Designing a minibinder against septicolysin

Target, septicolysin: MKLAEALLIRSDMQKKLAQIKGRMRSNIKVQEGDTPNEDPNALMIDASQIITELSVVIERIHRTNAIAKTNEGQSMLTLLIERDTLEMRHKLLIESIEATDTEVDRYSPREIKWHVMVSVASLQKQADDIAMKLRKINLVIQANNWQIDLVE

Starting minibinder: GITVEKAEKLMIKVAKKKGLSAKEGLKYLDQLLKANSLLNDGDDEAFEKAEKIKEKFKKLGIYKLLKETAGPELEEFVEYFFVILASSNQ

Predicted starting complex, target first:
Amino acid sequence: MKLAEALLIRSDMQKKLAQIKGRMRSNIKVQEGDTPNEDPNALMIDASQIITELSVVIERIHRTNAIAKTNEGQSMLTLLIERDTLEMRHKLLIESIEATDTEVDRYSPREIKWHVMVSVASLQKQADDIAMKLRKINLVIQANNWQIDLVE
Amino acid sequence: GITVEKAEKLMIKVAKKKGLSAKEGLKYLDQLLKANSLLNDGDDEAFEKAEKIKEKFKKLGIYKLLKETAGPELEEFVEYFFVILASSNQ
Repeated sequence: MKLAEALLIRSDMQKKLAQIKGRMRSNIKVQEGDTPNEDPNALMIDASQIITELSVVIERIHRTNAIAKTNEGQSMLTLLIERDTLEMRHKLLIESIEATDTEVDRYSPREIKWHVMVSVASLQKQADDIAMKLRKINLVIQANNWQIDLVE
Repeated sequence: GITVEKAEKLMIKVAKKKGLSAKEGLKYLDQLLKANSLLNDGDDEAFEKAEKIKEKFKKLGIYKLLKETAGPELEEFVEYFFVILASSNQ
């Protein structure tokens, strides 16, 4: 199977586990005189089985990402780390810009003035450049997820 | 394969069909790519964030417009987004 298919199977297992968690919450205790619609002990067994299957898929995905390369010979692991690094840099820039975005309080004329100690325009340009790099790397990763076979 | 310019052009066309700006279309592209990035991560927090994005795009009817608007050169890109968006139907 393809790496992309395994990622979707993992996501479907996570969704199924989340649904069982909700059913556990609804059935784990009942009012005196009532019975639950589902046996919570049976739900626990079902959840435990899904967790076991999920762990197998997770390991195969990690092993695949660790050894796989793109059509151009780039390591998938390195690309995923580069993507994460770009996301950290982008978040830092956006949060820094937001911290400079101070609304003027026209009802507080005695407040000490605030000074912005950075160029917002420069930070925004850097954020835009990183956003473009993120688009490119995410498209490369997505395309290769459909080309790479999941390892055993 | 796919280029950034082709993906951007597709999302701008889809946004315009929804009465939205080109800038909003590019934000939609970034959110779809974020959902795919979160799918790669696969931890519980990433799963929950990806599900929120999928539900948003399901309510917007984006996947149908992507399929209708895409050309042959973006077919794999659109099929991948269809699979991701469809998996949120449970």

Nothing was measured: all structures and effects on binding are computed predictions.

1. The replacements Q31E, Y80R and V83Y were together predicted to be beneficial. In binder helix 5, Val83 had rested against only target Leu8, whereas the larger Tyr83 also reached Ala4, Gln142 and Trp146. Arg80 lay against target Trp146, as tyrosine had, and added a backbone hydrogen bond with it. Position 31, in helix 2, made no lasting contact in either form. Broader coverage by helix 5 may have helped, although no replacement was tested alone. This variant became the parent.

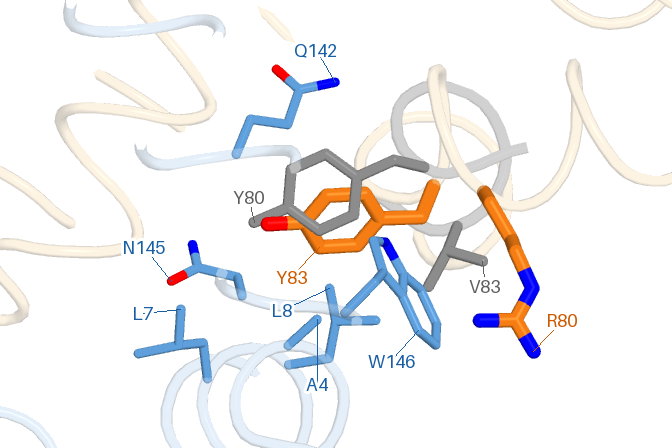
V83Y and Y80R near target Ala4, Leu8, Gln142 and Trp146, with old side chains gray, new ones orange and target residues blue. Each close-up shows one of several predicted models, with close polar atoms joined by dashes; some don't hold up in repeat predictions, and the text doesn't count them.

2. Y83V with S87V was predicted to be neutral. Back as valine, binder residue 83 touched only target Leu8, while loop residue 87 lost its faint contact with that leucine. Elsewhere, binder Ala7 and Leu29 settled against target Leu139 and Arg135, respectively. The tyrosine's wider reach therefore seemed dispensable here, a reason not to credit it with the earlier gain. The parent was kept.

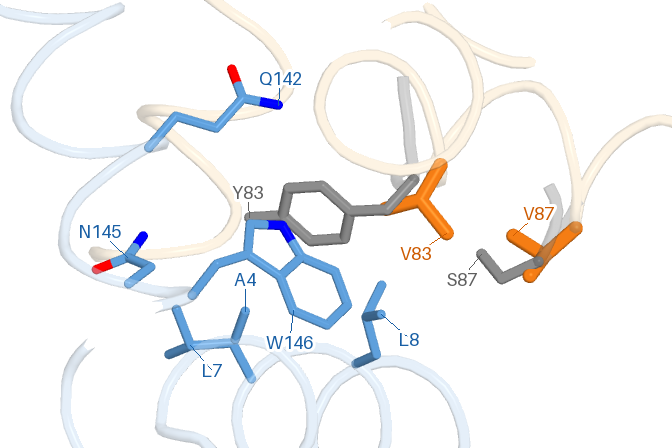
Y83V and S87V beside target Ala4, Leu8, Gln142 and Trp146.

3. For N36H, G42Y and Y83M, the prediction was deleterious. In binder helix 2, His36 stayed against target Gln142 but lacked the asparagine's hydrogen bond. Loop residue Tyr42 added packing with target Ile58 and His62, while Met83 no longer reached target Gln142. Binder Ser37 also lost its hydrogen bonds to target Arg83 and Glu87. The new packing may not have repaid these polar losses.

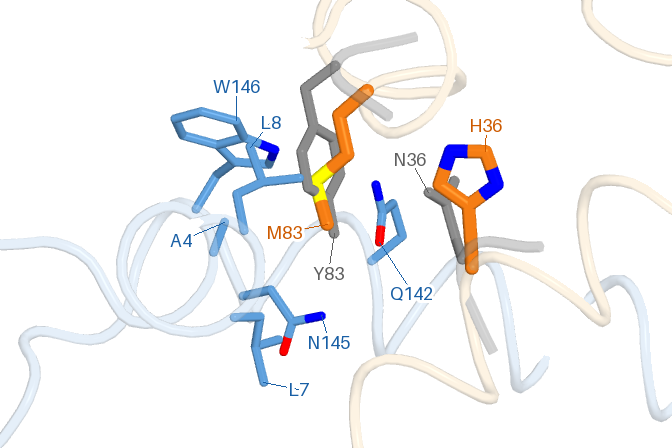
Y83M and N36H, with target Leu8, Gln142 and Trp146 nearby.

4. Combining L29N and L39S in helix 2 was predicted to be strongly deleterious. The variant could not be placed reliably on the target. In the parent, Leu29 only grazed target Arg135, but Leu39 packed against target Leu7 and shared a backbone hydrogen bond with target Arg10. Exchanging leucines for small polar residues could have removed hydrophobic contact or weakened the helix itself.

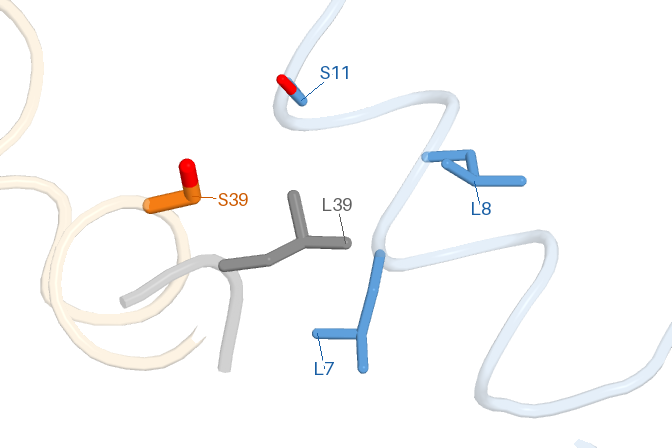
The L39S site next to target Leu7, Leu8 and Ser11.

5. The variant carrying N40S, D43L and Y83L was predicted to be strongly deleterious, and no dependable bound arrangement emerged. Binder Asn40, at the end of helix 2, had touched target Leu80 and hydrogen-bonded to target Asn145 and, through backbone, Arg10. Serine may be too short to span that site. However, the loop's Asp43, which brushed target Gln14, and the ring of Tyr83 were removed too, so the cause remained open.

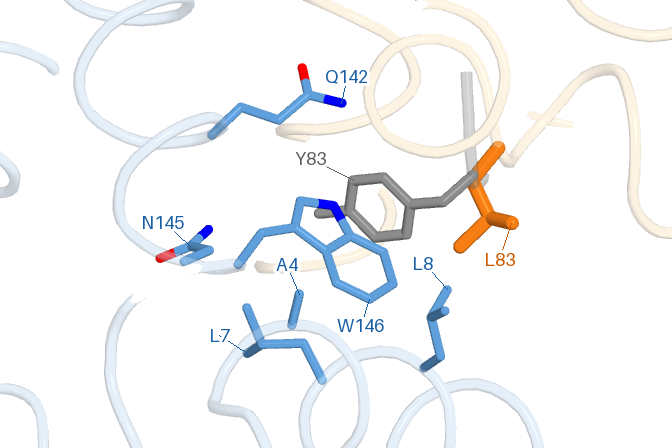
Y83L among target Ala4, Leu8, Gln142 and Trp146.

6. L29K, D41N and R80F gave a strongly deleterious prediction. Without a trustworthy complex, only the old contacts offered clues. Binder Asp41 had formed a salt bridge with target Arg83, which uncharged asparagine cannot make, and Arg80 had lain against target Trp146. Lysine at position 29 might also have brought a positive charge near target Arg135.

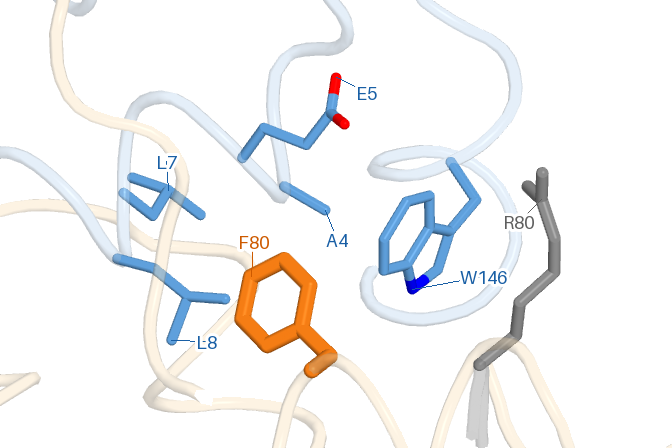
R80F, with the variant superimposed on the parent's pose, near target Ala4, Leu8 and Trp146.

7. K34A paired with F81H was predicted to be beneficial. In helix 5, His81 preserved the phenylalanine's packing with target Leu139 and backbone hydrogen bond with target Gln142, and added a side-chain hydrogen bond to that glutamine. A polar ring plausibly suits this boundary between hydrophobic and polar surface. In helix 2, Ala34 gave up the lysine's salt bridge to target Glu87 and merely skimmed target Asn138. Both replacements passed into the new parent.

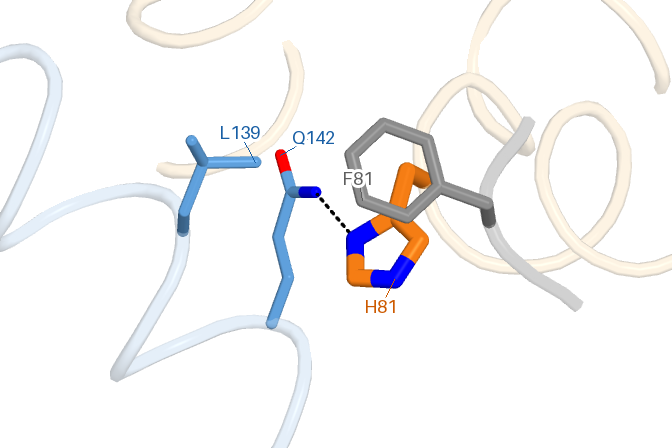
F81H alongside target Leu139 and Gln142.

8. D41Q and F47L were jointly predicted to be deleterious. Binder Gln41 escaped the like charge of target Asp84 but lost the salt bridge to target Arg83, leaving only glancing contacts. In helix 3, Phe47 had covered target Gln14 and Lys15, whereas leucine reached only Gln14. A broad ring may fit better along the aliphatic parts of those long side chains.

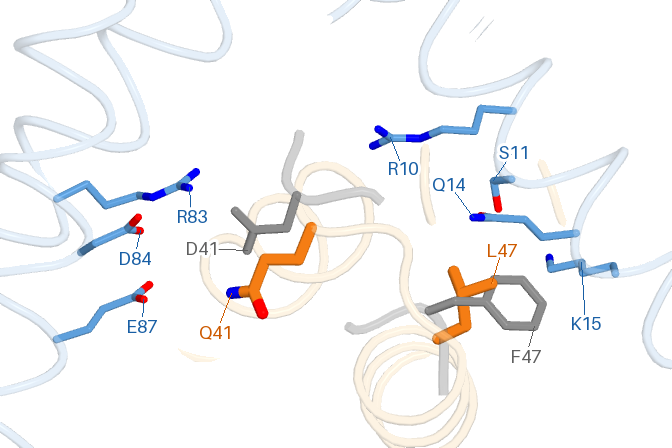
F47L and D41Q facing target Gln14, Lys15, Arg83 and Asp84.

9. The prediction for L33N, F57L and L85F was neutral. In helix 2, Leu33 had spanned target Arg135, Asn138 and Leu139, while asparagine retained only Asn138. Binder positions 57 and 85, in helices 3 and 5, had no persistent target contact before or after. The leucine's hydrophobic packing thus appeared not to be essential. The parent stayed unchanged.

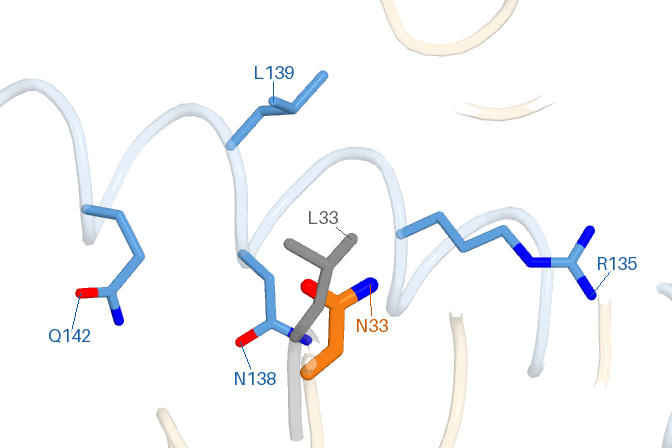
L33N opposite target Arg135, Asn138 and Leu139.

10. Introducing N40D and F47W was predicted to be deleterious. Binder Asp40 kept the asparagine's hydrogen bonds but left target Leu80 and formed a salt bridge with target Arg83, while binder Asp41 lost its own bridge to that arginine. Adjacent carboxylates may have competed for the same partner. Trp47 extended the ring's contacts to target Ala18, so a larger footprint did not ensure a better design.

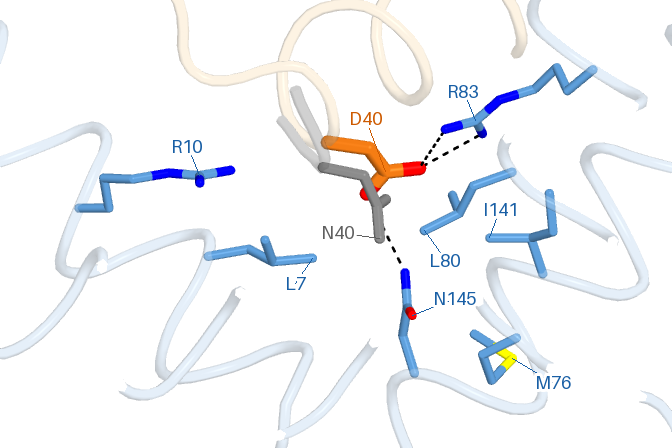
N40D surrounded by target Arg10, Leu80, Arg83 and Asn145.

11. D41W with F47H was predicted to be strongly deleterious. Binder Trp41 traded the salt bridge with target Arg83 for packing against target Leu77 and a hydrogen bond to Asp84. His47 shifted from target Lys15 toward Arg10. Binder Asn40 and Gly42 lost their backbone hydrogen bonds with target Arg10 and Gln14, respectively, and Gly42 bonded to Arg10 instead. The new rings seem to have disturbed how the end of helix 2 was seated.

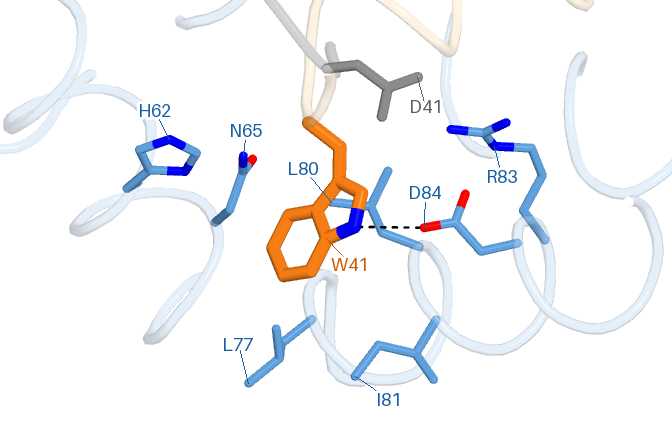
D41W in the vicinity of target Leu77, Arg83 and Asp84.

12. N40H and D43Y together drew a deleterious prediction. Binder His40 retained the asparagine's partners and added packing with target Leu7 and a hydrogen bond to target Asn65. Tyr43, like the aspartate, hardly met target Gln14. Apart from a lost hydrogen bond between binder His81 and target Gln142, the contacts offered little explanation.

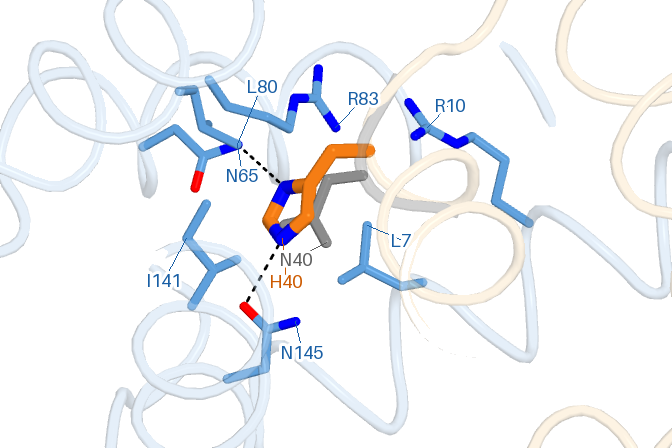
N40H with target Leu7, Arg10, Asn65, Leu80 and Asn145.

13. As a set, N36Y, D41Y and R80V were predicted to be strongly deleterious. Binder Tyr36 and Val80 maintained the contacts with target Gln142 and Trp146, respectively. Tyr41 engaged target Asp84 in place of Arg83, and neighboring binder Asn40 lost its hydrogen bond to target Asn145. As with tryptophan, bulk at position 41 may have unsettled nearby interactions, though its effect was not isolated.

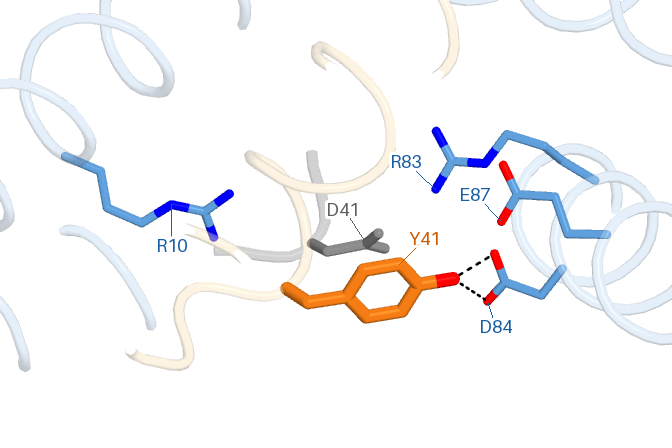
D41Y close to target Arg10, Arg83, Asp84 and Glu87.

14. D30L plus L39K, both in helix 2, was predicted to be strongly deleterious, leaving the binder's placement uncertain. Leucine could not reproduce the salt bridge from binder Asp30 to target Arg135. Lys39 would probably have put a positive charge near target Leu7 and Arg10. Like the serine variant, this suggested that position 39 prefers a hydrophobic side chain.

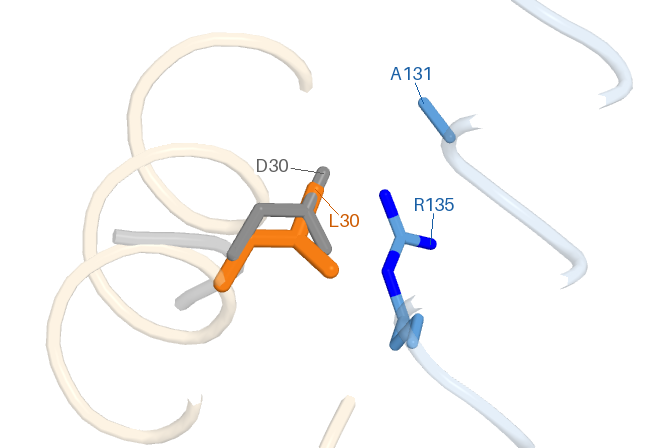
D30L near target Ala131 and Arg135, with the variant overlaid on the parent's pose.

15. A34K and N89S were predicted to be neutral in combination. Binder Lys34 recovered its salt bridge with target Glu87, while binder Asn40 slipped off target Leu80. Loop position 89 held no stable contact either way. Restoring lysine at no apparent cost hinted that the gain in variant 7 owed more to His81. Neither replacement was retained.

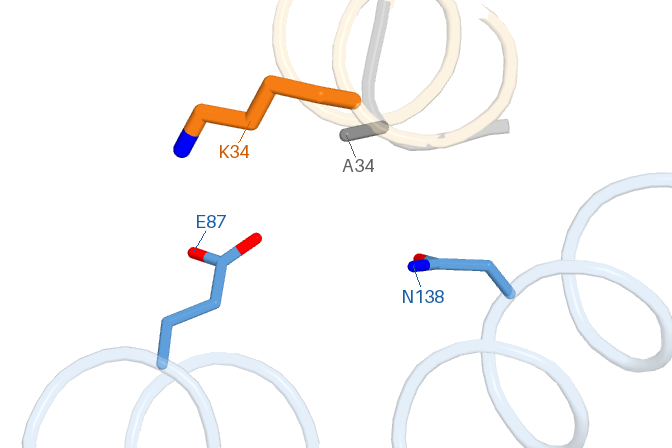
A34K beside target Glu87 and Asn138.

16. L33N with A34K was predicted to be strongly beneficial. Binder Asn33 again kept only target Asn138 of the leucine's partners, and Lys34 paired with target Glu87. Target Arg83 gained a hydrogen bond from binder Asn40 but lost its salt bridge with binder Asp41. Binder Phe47 and Phe77 picked up target Ser11 and Leu139, respectively. Each replacement had appeared in a neutral variant, so they may have cooperated to reseat helix 2, although their earlier companions could have masked a benefit. The contacts did not fully explain the size of the gain. This variant became the parent.

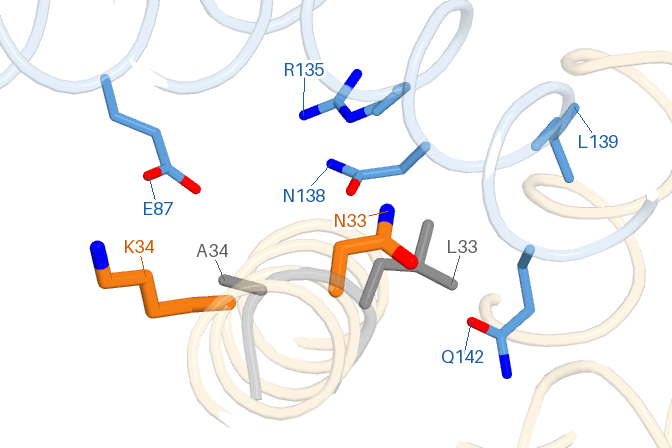
L33N and A34K across from target Glu87, Arg135, Asn138 and Leu139.

Variant 16 was the best design overall, predicted to be far better than the start, with a confidently modelled interface. It carried Q31E, L33N, Y80R, F81H and V83Y, position 34 having returned to lysine.

Final sequence: GITVEKAEKLMIKVAKKKGLSAKEGLKYLDELNKANSLLNDGDDEAFEKAEKIKEKFKKLGIYKLLKETAGPELEEFVERHFYILASSNQ

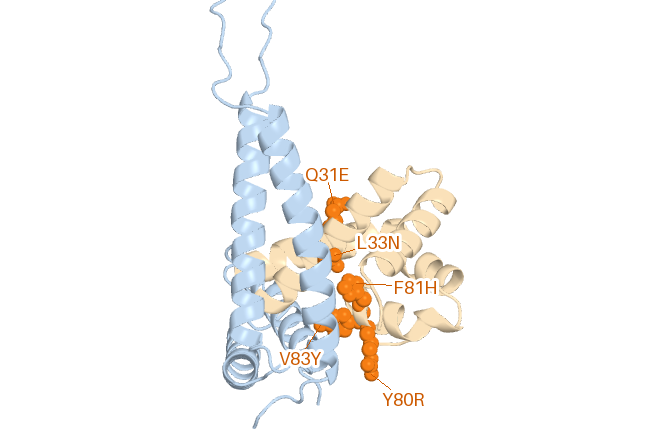
The whole final complex, with the target pale blue, the binder pale orange and side chains that differ from the start as orange spheres.

The predictions favored a largely polar helix 2 at the heart of the interface: acidic Asp30 facing target Arg135, Asn33 combined with basic Lys34 near target Asn138 and Glu87, and Ser37 hydrogen-bonding to target Arg83 and Glu87. At the helix's end, they favored hydrophobic Leu39 against target Leu7, followed by compact Asn40, Asp41 and Gly42, a stretch that made hydrogen bonds with target Arg10, Gln14 and Asn145. Asp41 finished without its salt bridge, so its size may matter more than that pairing.

Around this core, the favored design placed aromatic Phe47 over target Ser11, Gln14 and Lys15, and gathered Val4, Phe77 and the polar ring of His81 around target Leu139. Binder Glu8 paired with target Arg135, while Arg80 and Tyr83 covered target Trp146, though valine was tolerated at position 83.

The predictions disfavored variants with a polar or charged residue at binder position 39, any tested replacement of Asn40 or Phe47, or any tested replacement of Asp41, including large rings. Because these changes always came with others, they mark positions to treat cautiously. Added contacts were generally not favored when they came at the expense of the hydrogen bonds around the end of helix 2.